# Fitting a nanobody to the helices of FliS

A protein surface that mixes greasy side chains with polar and charged groups poses a chemical problem: a binder must cover the former without stranding the latter away from water. Here that surface lies on the helices and adjoining loops of the flagellar secretion chaperone FliS from Eubacteriales, and the binder is a nanobody. Every structure and binding outcome below is a computational prediction, not a measurement.

Target sequence: MLANQGYAAYANNKIMTASPAELTLMLYDGAIKFANLAIEGIDANDIQKAHNNIMKVQRIIEEFQSTLDHKYPVAKDFDEVYNYLLMRLREANIKKDKEIMEEVLKHLRTMRDTWKEVMRTAHASR

Starting nanobody: EVQLQASGGGLVQAGGSLRLSCAASGSSIRNYVMAWYRQSPGKERELVAKSFASLTGYADSVKGRFTISNDAAKNTVDLQMNSLKPEDTAVYYCNAERYYSGGIPPSGENVWGQGTQVTVSS

Predicted structure:
């Protein structure tokens, strides 16, 4: 579950009008949100909150990995990054390691910002 | 390339229920934004429900009555329709729109299934 009732209400309008590229951006934003919630769980020694939110980040990264178009050579590079992040997330979950989660969060923000630029460039070239 | 086959339509009395199913082949539904649309005679096709990863969205006219669900193991996308009204009478179509991540531009793949008739009698 990526949303509760309040978030679901806002996400509904966005989902119904969103392009596939905008839905991908929503997943990046969701992963960043869950990574921050996992860090909050670690700080509060709330093991279940940390675990549940790390798992949610993992599911989103697995979704990204499953949608790579391997006809493009660059897909191999992204596949390697996703494998690295999944490994780090498993380690962070085992150790409840905030520093690993902050590393993952930095990567997620970079990927989101890159995707925003892809969306801007694709729109401009219409 | 994905191919879609919608089924489950039929005649039902107002207040009844139907479950539509969209069977996908040729590719995994995980690679697509899956949706159900409907079209009544003389009207434009309208989006009813949309599913992407674990996110779902619904048209205001069906919220609380319809539920879209994915089954990746069966490669199907279903629409559970409860508390049906005569105004729900339409041909229902499933749709798959490819998406990508990782900086690779979308291919623009947009596939429609054949429609399945839903008729709700008063």
């Amino acid at each position: 579950m990526l949303a509760n009732q309040g978030y679901a209400a806002y996400a509904n309008n966005k989902i119904m009008t969103a392009s596939p590229a905008e839905l991908t951006l929503m997943l990046y934003d969701g992963a960043i949100k869950f990574a921050n919630l996992a860090i909050e769980g670690i700080d509060a020694n709330d093991i279940q909150k940390a675990h549940n939110n790390i798992m949610k980040v993992q599911r989103i990264i697995e979704e990204f990995q499953s949608t790579l178009d391997h006809k493009y050579p660059v897909a191999k590079d992204f596949d390697e990054v996703y494998n690295y992040l999944l490994m780090r997330l498993r380690e962070a979950n085992i150790k409840k390691d905030k520093e690993i989660m902050e590393e993952v969060l930095k990567h997620l923000r970079t990927m989101r910002d890159t995707w925003k630029e892809v969306m801007r460039t694709a729109h401009a070239s219409r | 390339e994905v191919q879609l086959q919608a089924s489950g339509g039929g005649l039902v009395q107002a207040g009844g229920s139907l479950r539509l199913s969209c069977a996908a082949s040729g590719s995994s539904i995980r690679n697509y934004v899956m949706a159900w649309y409907r079209q009544s005679p003389g009207k434009e096709r309208e989006l009813v429900a949309k599913s992407f990863a674990s996110l779902t969205g619904y048209a205001d006219s069906v919220k609380g009555r319809f539920t879209i669900s994915n089954d990746a193991a069966k490669n199907t996308v279903d629409l559970q329709m409860n508390s049906l009204k005569p105004e729900d009478t339409a041909v229902y179509y499933c749709n798959a729109e490819r998406y990508y991540s990782g900086g690779i531009p979308p291919s623009g793949e947009n596939v429609w299934g054949q429609g399945t008739q839903v008729t709700v009698s008063s």

Residues are numbered sequentially along each chain, not by an antibody scheme. Mutations are always in the nanobody, and each trial is compared with the working design, the best so far.

## 1. F52W + G57L

The F52W + G57L substitutions are predicted to reduce affinity sharply. In CDR2, F52 packs against target L23 and L27, while G57 lies close to target N12, I15 and M16. The variant has no reliable pose. Added bulk may crowd the interface, but either mutation could be responsible.

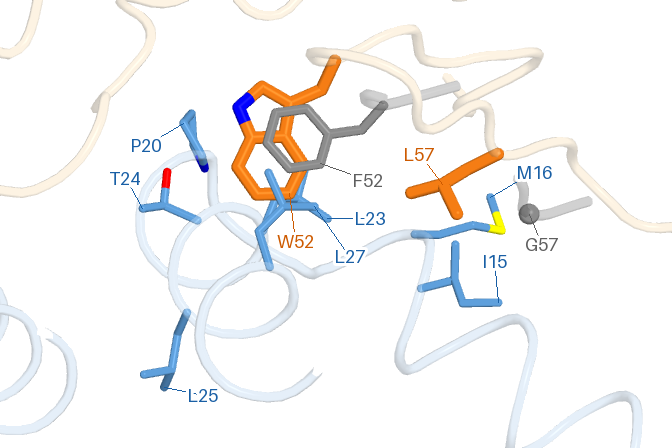
F52W + G57L near target I15, M16, L23 and L27, with old side chains gray, new ones orange and target residues blue. Throughout, dashed lines are the polar contacts of just the one model drawn; the text counts only contacts that most of the models share.

## 2. N31D + A53T

Per the model, N31D + A53T lowers affinity. CDR1 position 31 only grazes target T67 before and after, and CDR2 position 53 stays against target E63. Elsewhere, the backbone of binder Y58 loses its hydrogen bond to target N12. The mutations' separate effects are unresolved here.

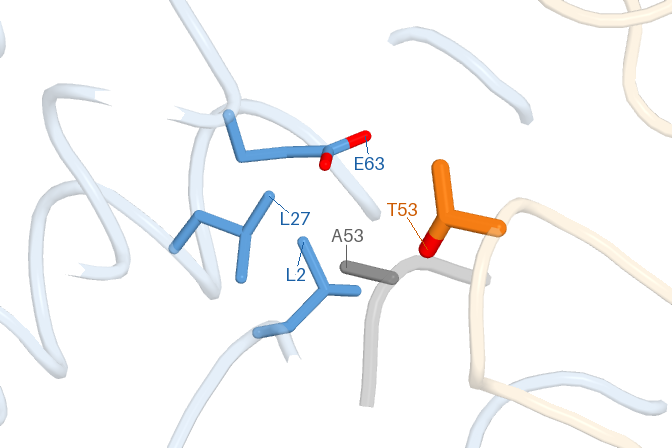
A53T beside target L2, L27 and E63.

## 3. R30K + F52L

With R30K + F52L, the binder is expected to grip about the same. Lysine in CDR1 rests on target S66, where arginine only brushed the surface. The smaller L52 keeps target L23 but gives up L27, which binder L55 picks up. These exchanges may cancel, and the pair is not kept.

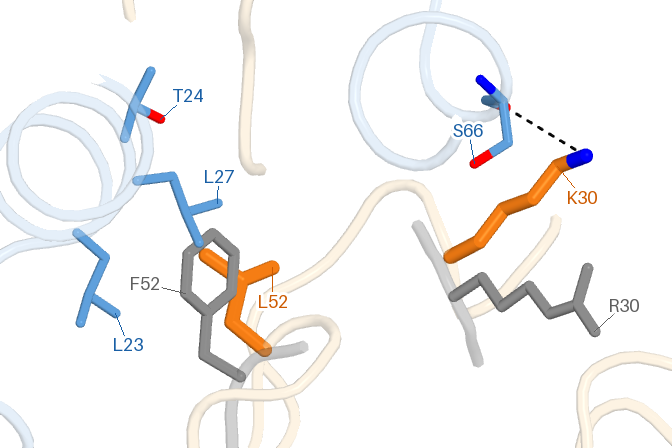
R30K + F52L with target L23, T24, L27 and S66.

## 4. R98N + S101D

The R98N + S101D substitutions are computed to be roughly neutral. In CDR3, position 98 remains peripheral. S101 hydrogen-bonds to target T67 and the F64 backbone, whereas aspartate bonds to the target's D69 backbone in a shifted pose. New CDR1 and CDR2 packing may offset the losses. The working design stays.

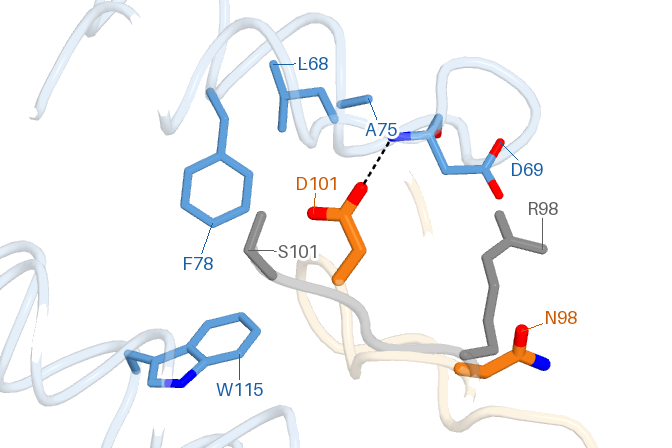
R98N + S101D with target L68, D69 and F78, the old binder overlaid on the new pose.

## 5. G57N

Per the model, G57N greatly lowers affinity. No dependable pose remains, and this time position 57 alone has changed. Glycine may be needed to fit beside target N12, I15 and M16, or to allow a backbone shape that other residues resist.

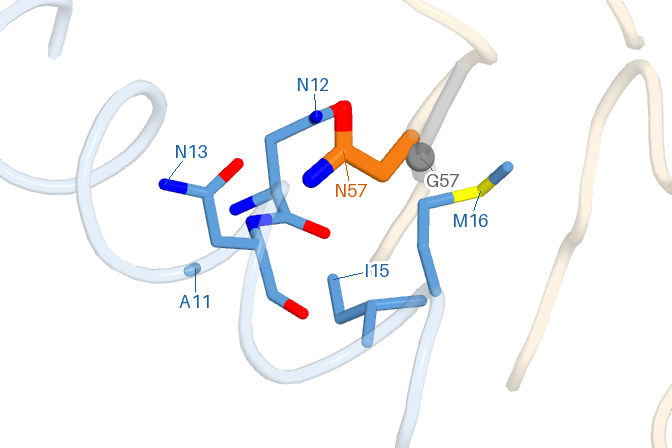
G57N near target N12, I15 and M16, the variant overlaid on the earlier pose.

## 6. Y58Q

With Y58Q, the binder is predicted to grip worse. The backbone hydrogen bond from this CDR2 position to target N12 disappears, though binder T56 gains one, and glutamine merely skims target M16. Since the lost bond used the backbone, the ring probably helps indirectly, by positioning the strand.

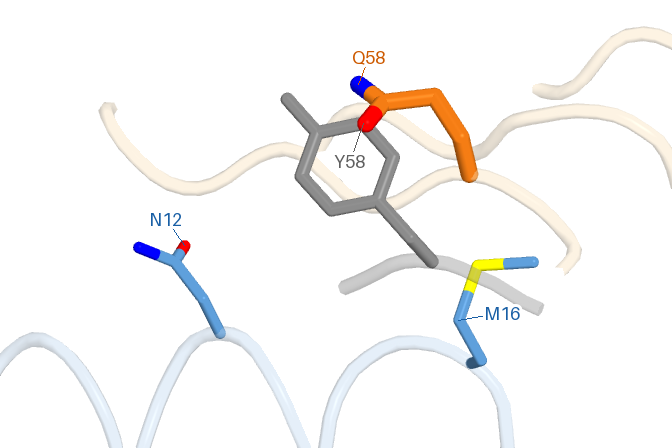
Y58Q beside target N12 and M16.

## 7. S54E + P105R

The S54E + P105R substitutions enhance predicted affinity, and the variant becomes the working design. Serine in CDR2 hardly reached the target, but glutamate forms a salt bridge with target R59. In CDR3, proline had no steady contact and arginine only grazes target P20.

The pose shifts: binder L55 reaches target M26, and binder Y99 and S101 gain hydrogen bonds to target T24 and T67, while binder K50 loses its bonds to the target backbone. Charge pairing is a plausible contributor, but removing proline could also reshape CDR3.

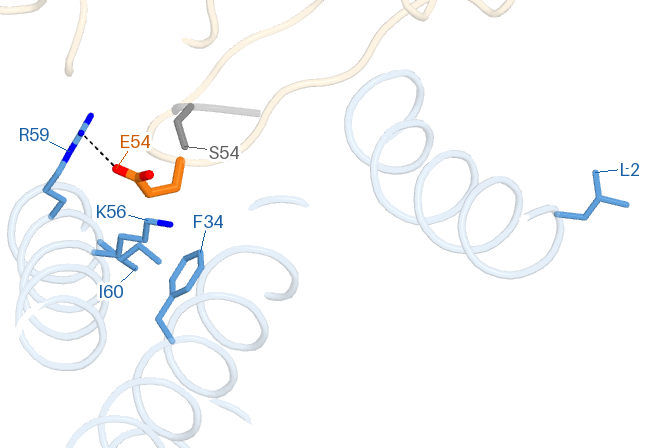
S54E near target F34, K56, R59 and I60.

## 8. A53T + L55F

Per the model, A53T + L55F boosts affinity, and both mutations are carried forward. Threonine retains alanine's contact with target E63 and adds L27. Phenylalanine covers target M26 and L27 as leucine did, and binder F52 gains target I15. Fuller coverage of this nonpolar patch may explain the gain, though neither mutation is tested alone.

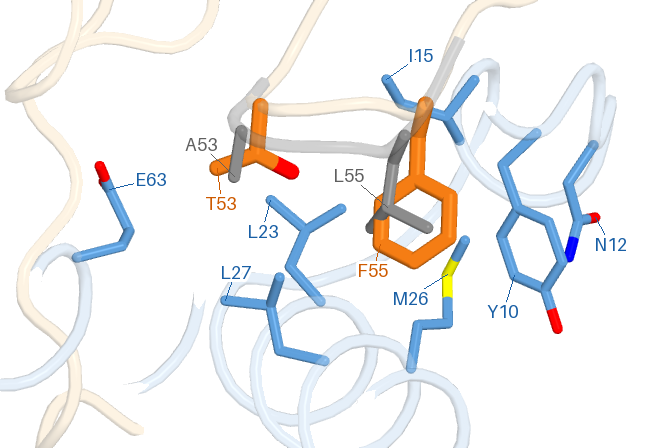
A53T + L55F with target I15, M26, L27 and E63.

## 9. G57Y

With G57Y, the binder is expected to grip far worse. Glycine sits close to target N13, I15 and M16, and tyrosine leaves no credible pose. Aromatic and small polar replacements now share this outcome, suggesting a need for glycine's size or flexibility.

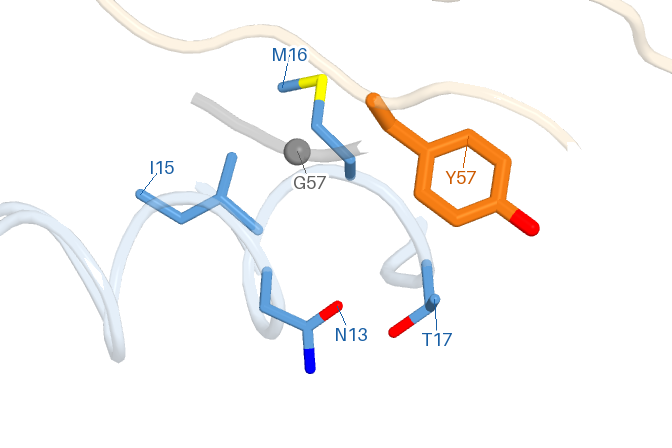
G57Y near target N13, I15, M16 and T17.

## 10. G102L

The G102L substitution enhances modelled affinity and joins the working design. Glycine in CDR3 only brushed target W115, whereas leucine packs against target L68 and F78. Binder G103 also gains a backbone hydrogen bond with target A21, although binder I104 leaves target M119. Leucine probably helps by shielding a hydrophobic surface that glycine cannot reach.

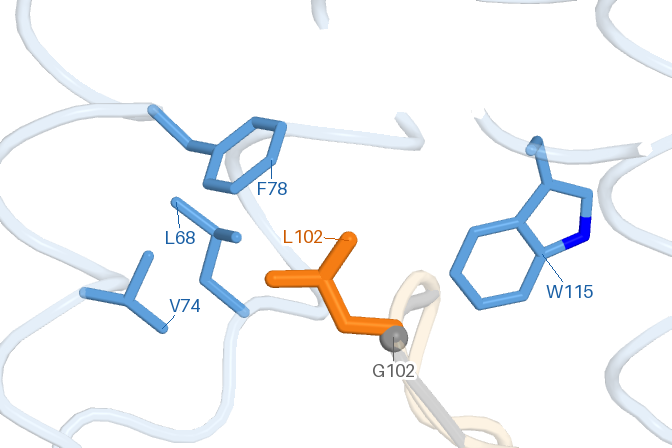
G102L among target L68, V74, F78 and W115.

## 11. N31D

Per the model, N31D lowers affinity substantially. Both side chains only skim target S66 and T67, so local contacts explain little. Elsewhere, binder T53 loses target L27 and binder G103 loses its bond to target A21, despite extra packing by binder F55. The added charge may be unwelcome, and may also have hurt in trial 2.

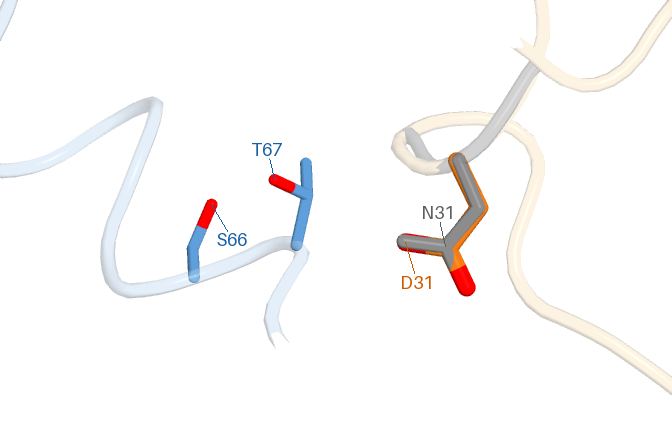
N31D near target S66 and T67, the old binder overlaid on the new pose.

## 12. F52V + T53S

With F52V + T53S, the binder is predicted to grip much worse. Valine still touches target L23 and L27, and serine keeps L27 while hydrogen-bonding to target E63. However, the pose shifts, and binder Y99 loses target L23 and T24. The smaller side chains may support CDR2 less well, at a cost the new contacts do not repay.

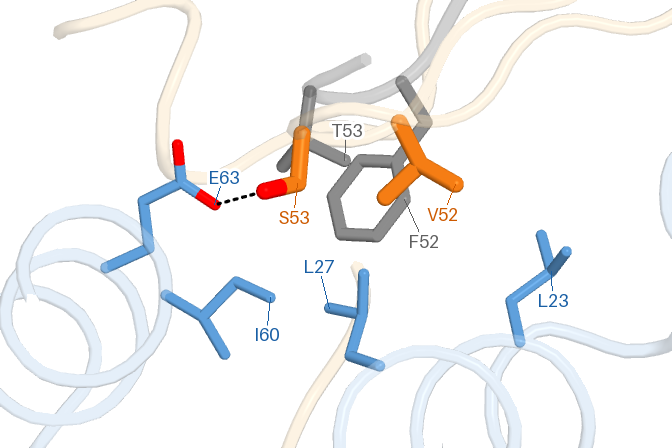
F52V + T53S with target L23, L27, I60 and E63.

## 13. T56V + Y100F

The T56V + Y100F substitutions are computed to reduce affinity sharply. Each removes a hydroxyl. In CDR2, the backbone bonds from T56 to target Y10 and N12 vanish with valine. In CDR3, the ring leaves target D69 for A21 and W115. As the pose shifts, position 100 bonds to target T24, which binder Y99 and S101 lose. Either hydroxyl may help hold the earlier arrangement.

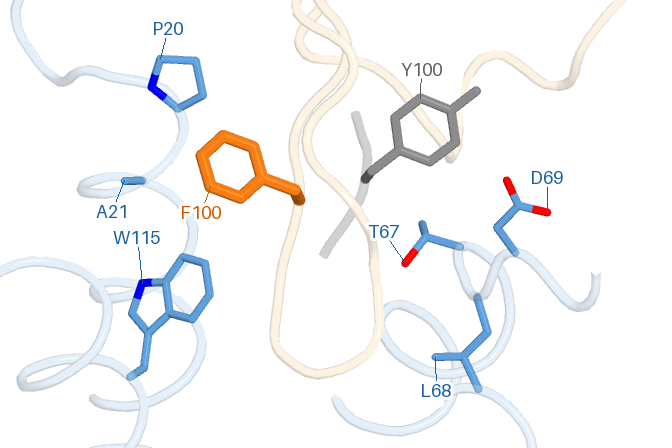
Y100F among target A21, T67, D69 and W115.

## 14. R30Y + L102M

Per the model, R30Y + L102M lowers affinity severely. R30 only brushes target R59, E63 and T67, while L102 packs on target L68 and F78. The variant yields no trustworthy pose, so contacts cannot show whether the new ring or the more flexible methionine is responsible.

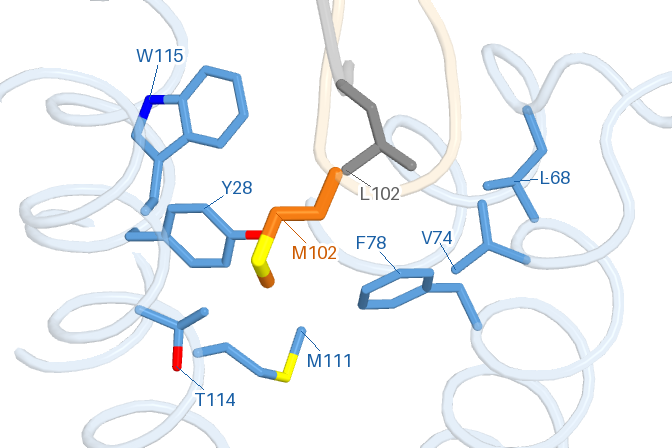
L102M near target L68, F78, M111 and W115.

## 15. I104R

With I104R, the binder is expected to grip far worse. Isoleucine in CDR3 rests on target W115, but arginine lies against target T67 and D69. The pose shifts, and binder K50, F55 and Y99 lose target M16, M26 and L23, respectively. A long, charged side chain seems a poor replacement for this compact hydrophobic contact.

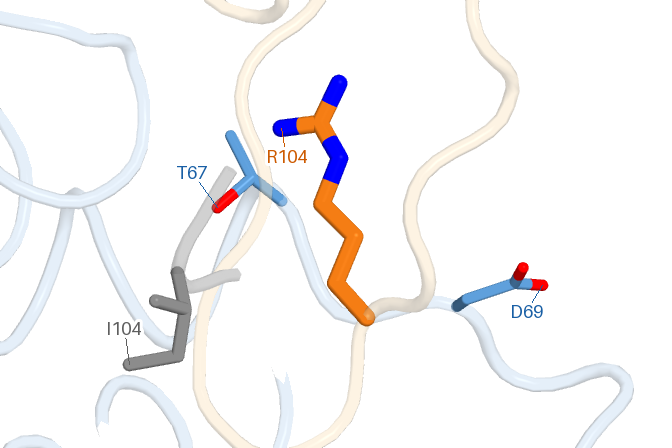
I104R near target T67 and D69, the old binder overlaid on the new pose.

## 16. N31P + T53K

The N31P + T53K substitutions greatly reduce predicted affinity. Lysine forms a salt bridge with target E63 but gives up threonine's contact with target L27. Proline, like asparagine, hardly touches the target, though it may distort CDR1. Whichever matters more, a new salt bridge does not guarantee a gain.

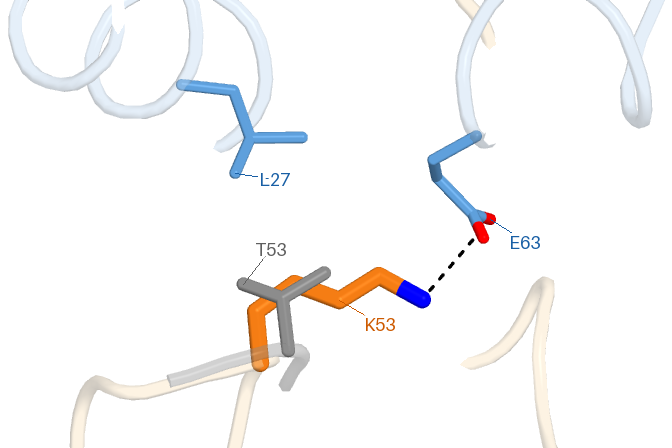
T53K beside target L27 and E63.

## The resulting design

The best design comes from trial 10 and carries A53T, S54E, L55F, G102L and P105R. It has a confidently modelled interface and is predicted to bind far better than the starting nanobody.

Final sequence: EVQLQASGGGLVQAGGSLRLSCAASGSSIRNYVMAWYRQSPGKERELVAKSFTEFTGYADSVKGRFTISNDAAKNTVDLQMNSLKPEDTAVYYCNAERYYSLGIRPSGENVWGQGTQVTVSS

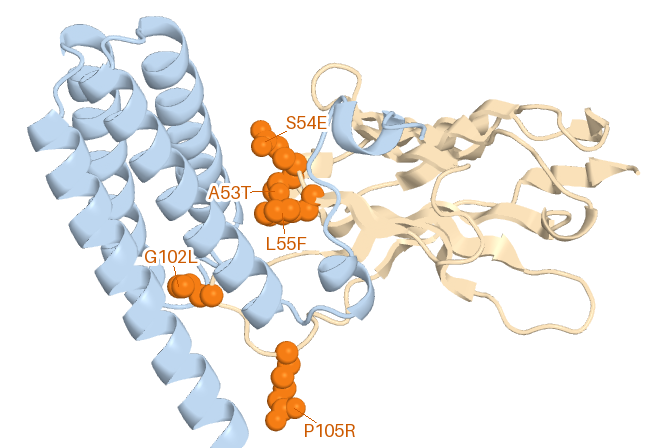
The final complex, with FliS pale blue, the nanobody pale orange and the mutated side chains as orange spheres.

## What FliS wants from a binder

In CDR2, the predictions favor covering target L23, M26 and L27 with hydrophobic side chains at 52 and 55, phenylalanine in the best design, and threonine at 53 between target L27 and E63. They favor keeping G57 and its neighbors T56 and Y58, whose backbones bond to the target's Y10 to N13 stretch. E54 and R105 are supported only as a pair, and in the final model E54 bonds to the target's Y10 backbone rather than to R59.

In CDR3, the predictions favor leucine at 102 against target L68 and F78, and isoleucine at 104 against target W115. Y99, Y100 and S101 supply packing and hydrogen bonds around target T24 and F64 to D69, although aspartate at 101 is tolerated alongside R98N in the starting design.

The clearest things to avoid, by these predictions, are replacing G57 or introducing aspartate at 31, glutamine at 58 or arginine at 104. Paired mutations also caution against shrinking 52 and 53 together, or removing the hydroxyls at both 56 and 100.